Nanobody design against bacteriohemerythrin

The target is bacteriohemerythrin from Gammaproteobacteria: MANLIPWSDDYAIGVDEVDQQHKYLFDLINEVLQSNEDEKLKSSLLKLYRYTREHFRAEEALMERAGYPQYEQHKEMHNLLILKLNDSSTETMNNPSRRDALDEFLTSWLVKHILEKDMDIGRFMQENKSASERV

The starting nanobody, numbered sequentially along the chain: QVQLQESGGGLVQPGGSLRLSCAASGLTFSDYLASWYRQAPGKERELVATTSSFGSLTQYADSVKGRFTISRDNAKNTVSLQMNSLKPEDTAVYYCNLNPLYASSGGNYWGQGTQVTVSS

Computed backbone of the complex, before any changes:
Amino acid sequence: MANLIPWSDDYAIGVDEVDQQHKYLFDLINEVLQSNEDEKLKSSLLKLYRYTREHFRAEEALMERAGYPQYEQHKEMHNLLILKLNDSSTETMNNPSRRDALDEFLTSWLVKHILEKDMDIGRFMQENKSASERV
Amino acid sequence: QVQLQESGGGLVQPGGSLRLSCAASGLTFSDYLASWYRQAPGKERELVATTSSFGSLTQYADSVKGRFTISRDNAKNTVSLQMNSLKPEDTAVYYCNLNPLYASSGGNYWGQGTQVTVSS
Repeated sequence: MANLIPWSDDYAIGVDEVDQQHKYLFDLINEVLQSNEDEKLKSSLLKLYRYTREHFRAEEALMERAGYPQYEQHKEMHNLLILKLNDSSTETMNNPSRRDALDEFLTSWLVKHILEKDMDIGRFMQENKSASERV
Repeated sequence: QVQLQESGGGLVQPGGSLRLSCAASGLTFSDYLASWYRQAPGKERELVATTSSFGSLTQYADSVKGRFTISRDNAKNTVSLQMNSLKPEDTAVYYCNLNPLYASSGGNYWGQGTQVTVSS
């Protein structure tokens, strides 16, 4: 059984819509990590996959509207993460011995993307907000 | 110990076809997404196509959709790119890339590149 990753307010990037989506994404990741039956695992993975796609599209729209300089690089990271999520999910459902690799993917790649790369978006948004407020 | 070797590049006329191949050794091939990137002179390297670890999903750059097909053979540790209806704009060095599915699988690996030139 993999350890849960509880949400912390320290993980917020400072953009309310994104922070709410990240909090729910953590809930979905933890639901997968807690799933110990094939039916529950399958339903949890499907929910996670669908929501991750929706979240990435919303985040990409935000980055585009804000003029985020690393938009194309970040979008490419999202595309690769979606492929990795699909692969690790499908492989685990076909070969239960791969479950530890799925859990490692969720905690080492997906969560880390949120905590590290999405924080760069938050820093950009705050820097531009602060500059406009100095007028 | 990990080695990636591209082959299949060359000179071809517009409208022609080429098939690129990349052979991998020293790793568990099915633990990796396999991709082709390309870099034209004076341009940044760009993603051309990616295939999932067992080939069930593919993604393509818009500029190559319908013309290029990525495939992989996990029994032979190869990933291939069938390039049809080639245009001068496809001229570039093409690189094979293996991107790990899991943190424990190893590093991100690149081939040395193979030249594709589309010219009349």

All structures and binding effects described here are computed predictions, not measurements.

The first design, P100K in CDR3, is predicted to be strongly deleterious. The binder's P100 makes a backbone hydrogen bond to target K84, and with lysine the complex cannot be modelled reliably. Proline may hold the loop in shape for that bond.

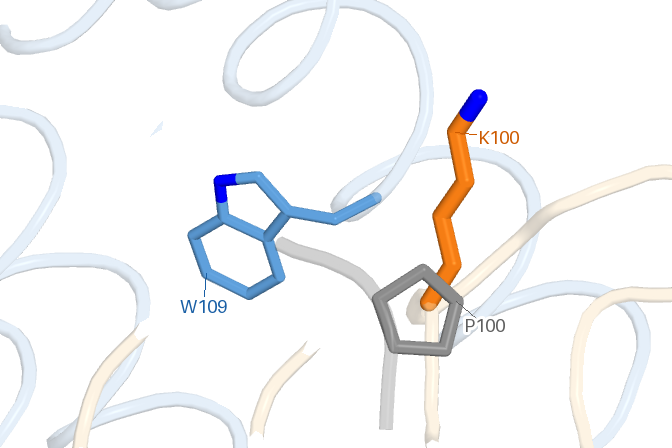
P100K near target W109, with the old side chain in gray, the new one in orange and target residues in blue. In every panel, a dashed line is a polar contact in that particular model; the text follows the consensus of the predictions, so the two can differ.

L33T, in CDR1, is expected to reduce affinity sharply. Leucine rests against target L83 and K84, whereas the threonine variant finds no dependable placement. A shorter, more polar side chain probably covers this greasy patch poorly.

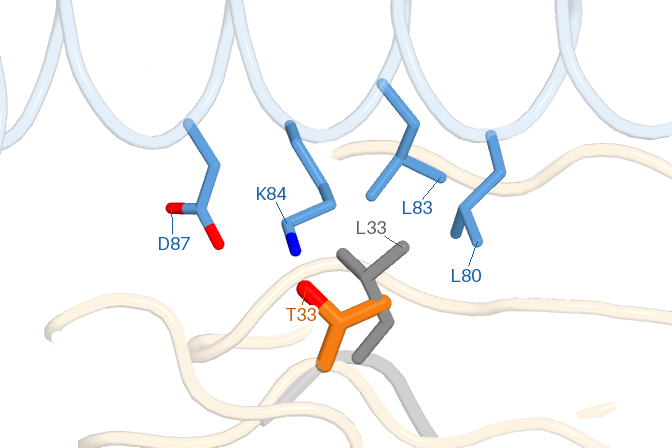
L33T with target L80, L83, K84 and D87.

P100R is heavily disfavored by the calculation. As with lysine, the arrangement that bonds this backbone to target K84 gives way to an uncertain one. Both mutations remove the proline ring and put a positive charge near K84, and either change could be responsible.

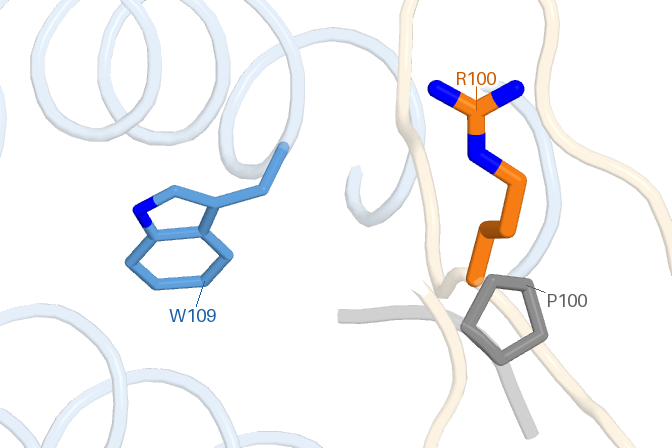
P100R beside target W109.

A103P, in CDR3, is predicted to be highly beneficial and becomes the running best. Alanine only grazes target E104, S108 and W109, while proline nestles against E104 and W109, and the binder's P100 now reaches W109 too. The ring likely adds nonpolar contact and stiffens the loop, outweighing the loss of binder F54's contact with target E91 and binder S104's backbone bond to E104.

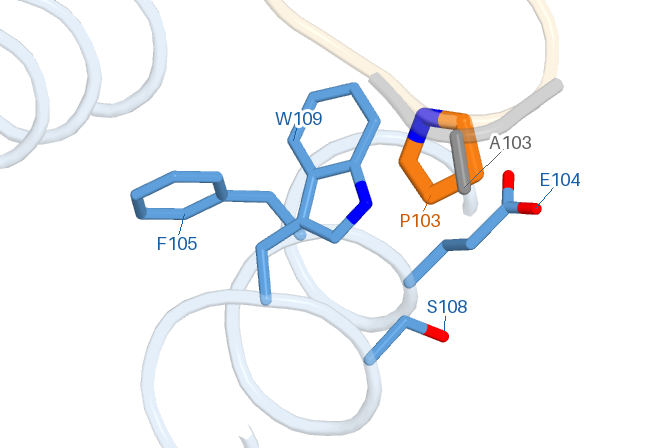
A103P with target E104, F105, S108 and W109.

With Y102M, affinity is expected to fall steeply. The binder's tyrosine lies against target S88, R98 and A101, but the methionine variant has no trustworthy docking. A flexible chain may be a poor substitute for a broad, flat ring.

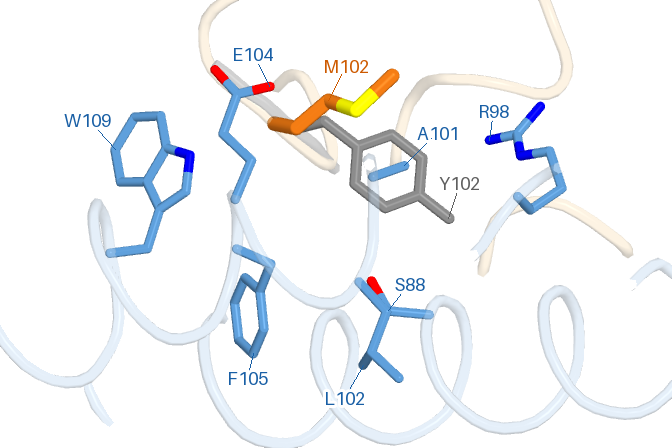
Y102M among target S88, R98, A101 and F105.

The calculation strongly disfavors L101P. The binder's leucine leans on target D87, and proline leaves the binding geometry unresolved. Directly after P100, another proline may distort CDR3 as well as shorten the side chain.

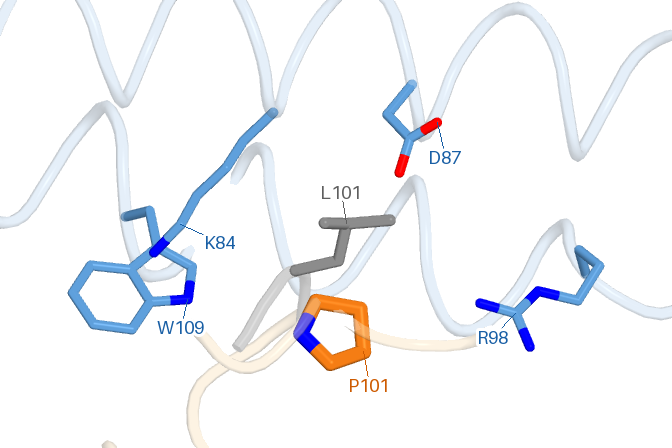
L101P with target K84, D87, R98 and W109.

S52N, in CDR2, is expected to enhance affinity and is carried forward. Serine hardly reaches target D87, whereas the longer asparagine sits against it and donates a hydrogen bond, a natural match for a carboxylate. The binder's F54 also settles onto target D87 and T90, and Y102 bonds to target E91, although framework Y37 loses contact with target E76.

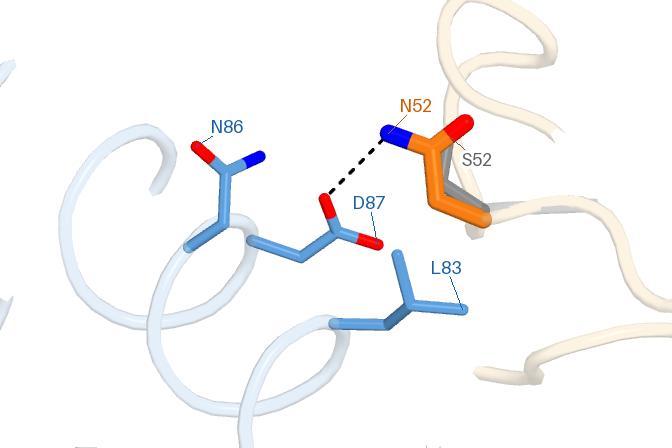
S52N with target L83, N86 and D87.

N52K/L101W is predicted to be very deleterious. In the running best, N52 bonds to target D87 and L101 touches target K84 and D87, but the double mutant cannot be placed with confidence. Both new side chains are larger and may crowd D87, though their effects cannot be separated.

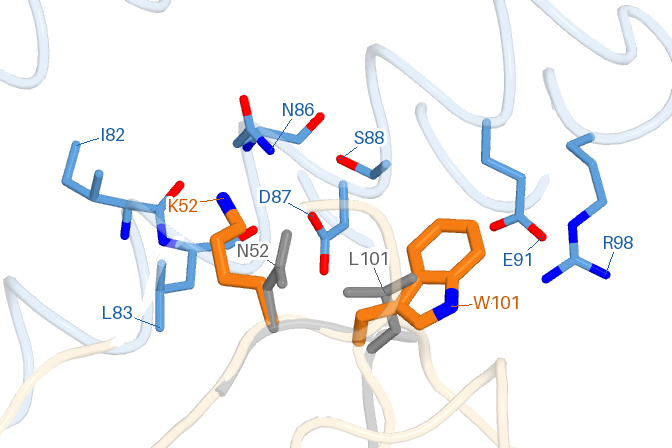
N52K/L101W laid onto the earlier design's pose, with target L83, N86, D87 and R98.

For N99Y, in CDR3, the calculation is strongly unfavorable. Asparagine hydrogen-bonds to target K84, and tyrosine yields no reliable model of the complex. The ring is probably too bulky to take over that short polar link.

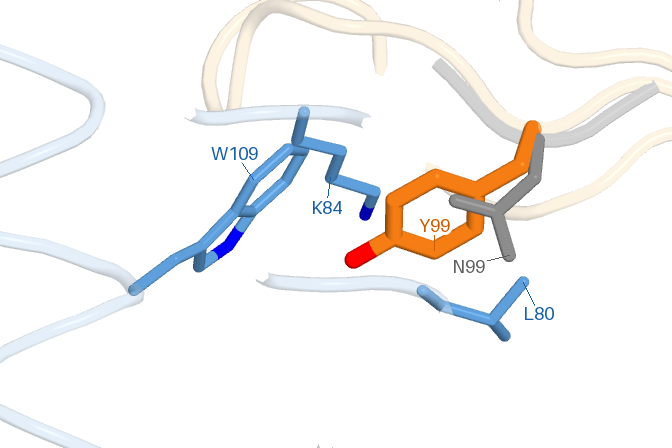
N99Y laid onto the earlier design's pose, with target L80, K84 and W109.

S56N/N99D is favored by the calculation and becomes the running best. Binder position 56 makes no lasting target contact before or after, while aspartate at 99 turns the hydrogen bond with target K84 into a salt bridge. The binder's Y102 loses its bond to target E91. The charge pair is the likelier source of the gain, but neither mutation is tested alone.

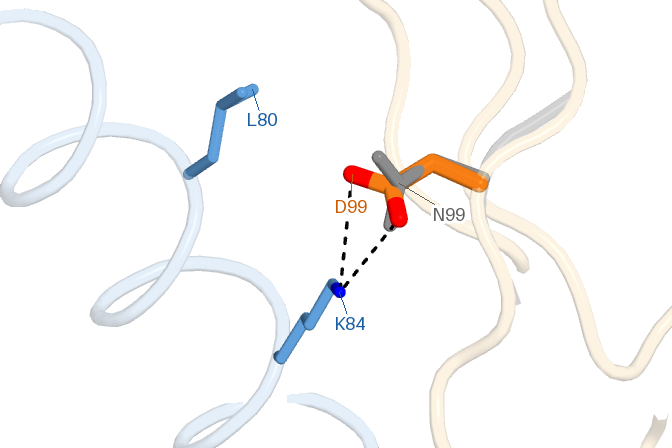
N99D with target L80 and K84.

T50Q, in CDR2, is expected to reduce affinity. Threonine contacts target L80, whereas glutamine lies against target L83, and the binder's Q59 loses its own contact with that leucine. The longer polar chain seems to displace a neighbor while giving up a compact fit.

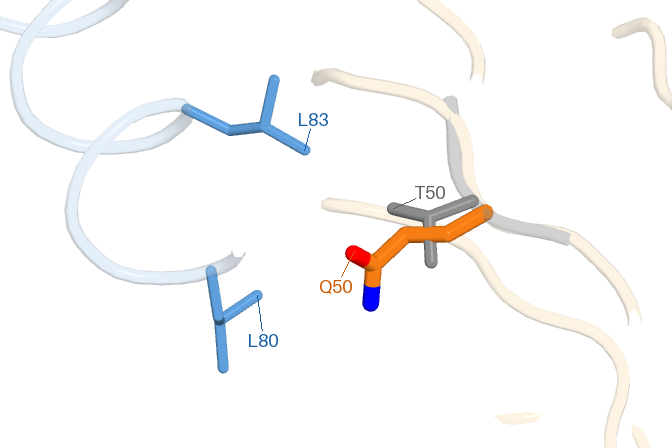
T50Q with target L80 and L83.

L101P, now on the updated running best, is predicted to be severely deleterious. Leucine here touches target K84 and D87 and makes a backbone hydrogen bond to target W109. Proline only brushes K84, F105 and W109, and that bond disappears. The binder's Y102 also leaves target R98, and a new contact between binder L57 and target N86 evidently does not compensate.

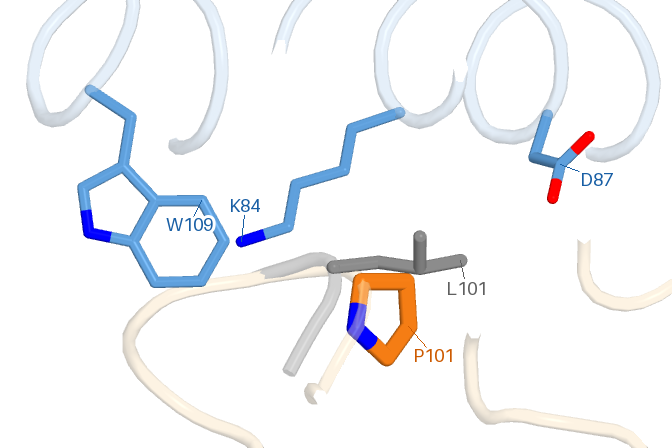
L101P with target K84, D87 and W109.

D99W is expected to weaken binding greatly. Tryptophan trades the salt bridge with target K84 for nonpolar contact with target M77, L80 and K84. The binder's Y102 regains its bond to target E91, but binder D31 moves close to that like-charged residue. As with tyrosine, an aromatic ring appears unable to replace a small polar partner for the lysine.

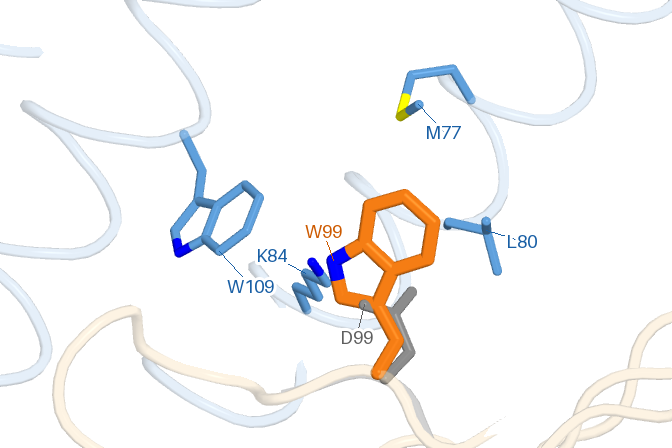
D99W with target M77, L80, K84 and W109.

The calculation weighs heavily against D31R/N52H. The binder's D31, in CDR1, forms a salt bridge with target R98, and N52 bonds to target D87. With both replaced, the nanobody has no well-defined position. Arginine could repel R98 and histidine could fit badly beside D87, but this design cannot tell the two apart.

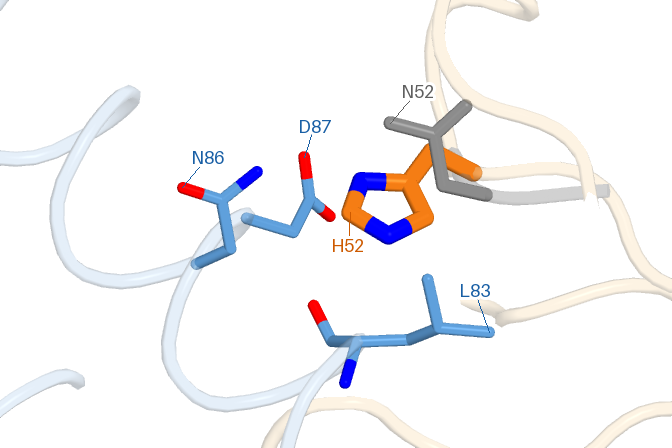
N52H with target L83, N86 and D87.

Y102L is predicted to be strongly deleterious. Leucine keeps contact with target A101 but exchanges S88 and R98 for E104 and F105, and binder D31 again approaches the negative charge of target E91. Together with the methionine result, this suggests that hydrophobicity alone is insufficient and that tyrosine's shape or hydroxyl matters.

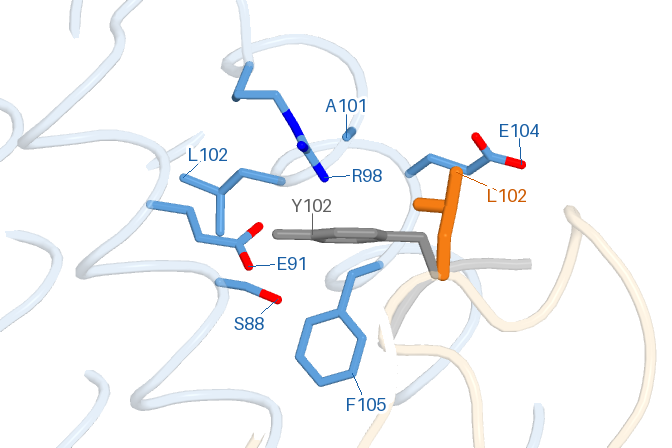
Y102L among target S88, R98, A101, E104 and F105.

A large drop in affinity is expected for T50Y. The nanobody docks differently: instead of touching target L80, residue 50 bonds to the backbone of target E54 and lies against target R57 and A58. Tyrosine probably does not fit the original site, so these contacts replace the old arrangement without adding to it.

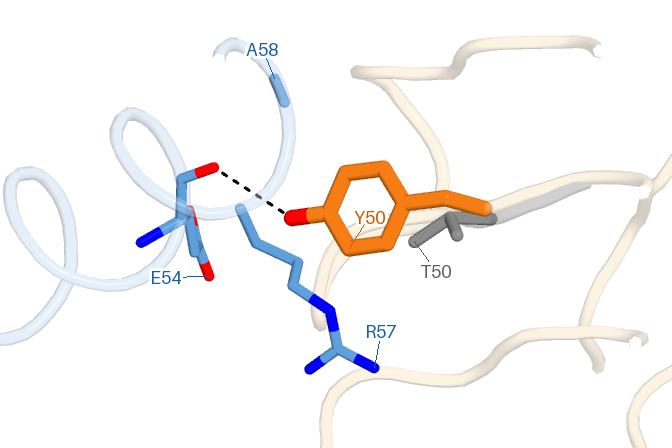
T50Y with target E54, R57 and A58, the old binder laid onto the new pose.

N52S/F54L is disfavored by the calculation. Serine gives up the hydrogen bond to target D87, and leucine only skims target T90, where phenylalanine covers both D87 and T90. Binder L57 gains contact with target N86. The earlier S52N result suggests that the reversal accounts for some of the loss, while the share of F54L is unknown.

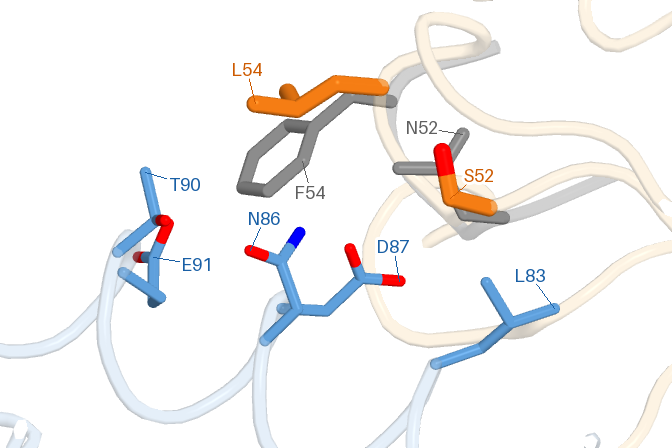
N52S/F54L with target N86, D87, T90 and E91.

The best design overall carries S52N/S56N/N99D/A103P. It is predicted to bind far better than the starting nanobody, with a confidently modelled interface: QVQLQESGGGLVQPGGSLRLSCAASGLTFSDYLASWYRQAPGKERELVATTNSFGNLTQYADSVKGRFTISRDNAKNTVSLQMNSLKPEDTAVYYCNLDPLYPSSGGNYWGQGTQVTVSS

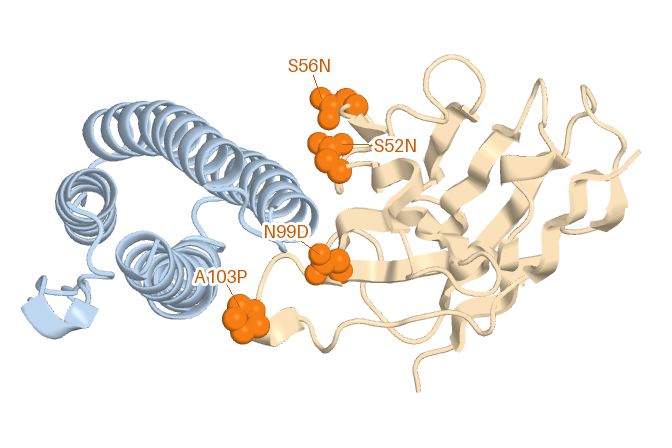
The final complex, with the target in pale blue, the binder in pale orange and side chains that differ from the start as orange spheres.

The predictions favor a binder that gives this largely helical surface compact polar partners for target K84 and D87. For K84, that means a small acceptor at binder position 99, probably best as aspartate, along with the backbone of P100. For D87, it means asparagine at 52, supported by hydrogen bonds from S53. The binder's D31 pairs with target R98 and S104 bonds to target E104, though neither is varied alone.

Around these links, the predictions favor close-fitting side chains on the binder: leucine at 33 and a compact threonine at 50 over the target's L80/L83 patch, leucine at 101 against target K84 and D87, and tyrosine at 102 across target S88, R98 and A101. F54 adds cover over target D87 and T90. Proline is preferred at 100 and at 103, where it meets target W109, but not between them at 101. The calculations argue against basic residues at 100, aromatic bulk at 99, longer side chains at 50, a shorter polar one at 33, and aliphatic replacements for Y102.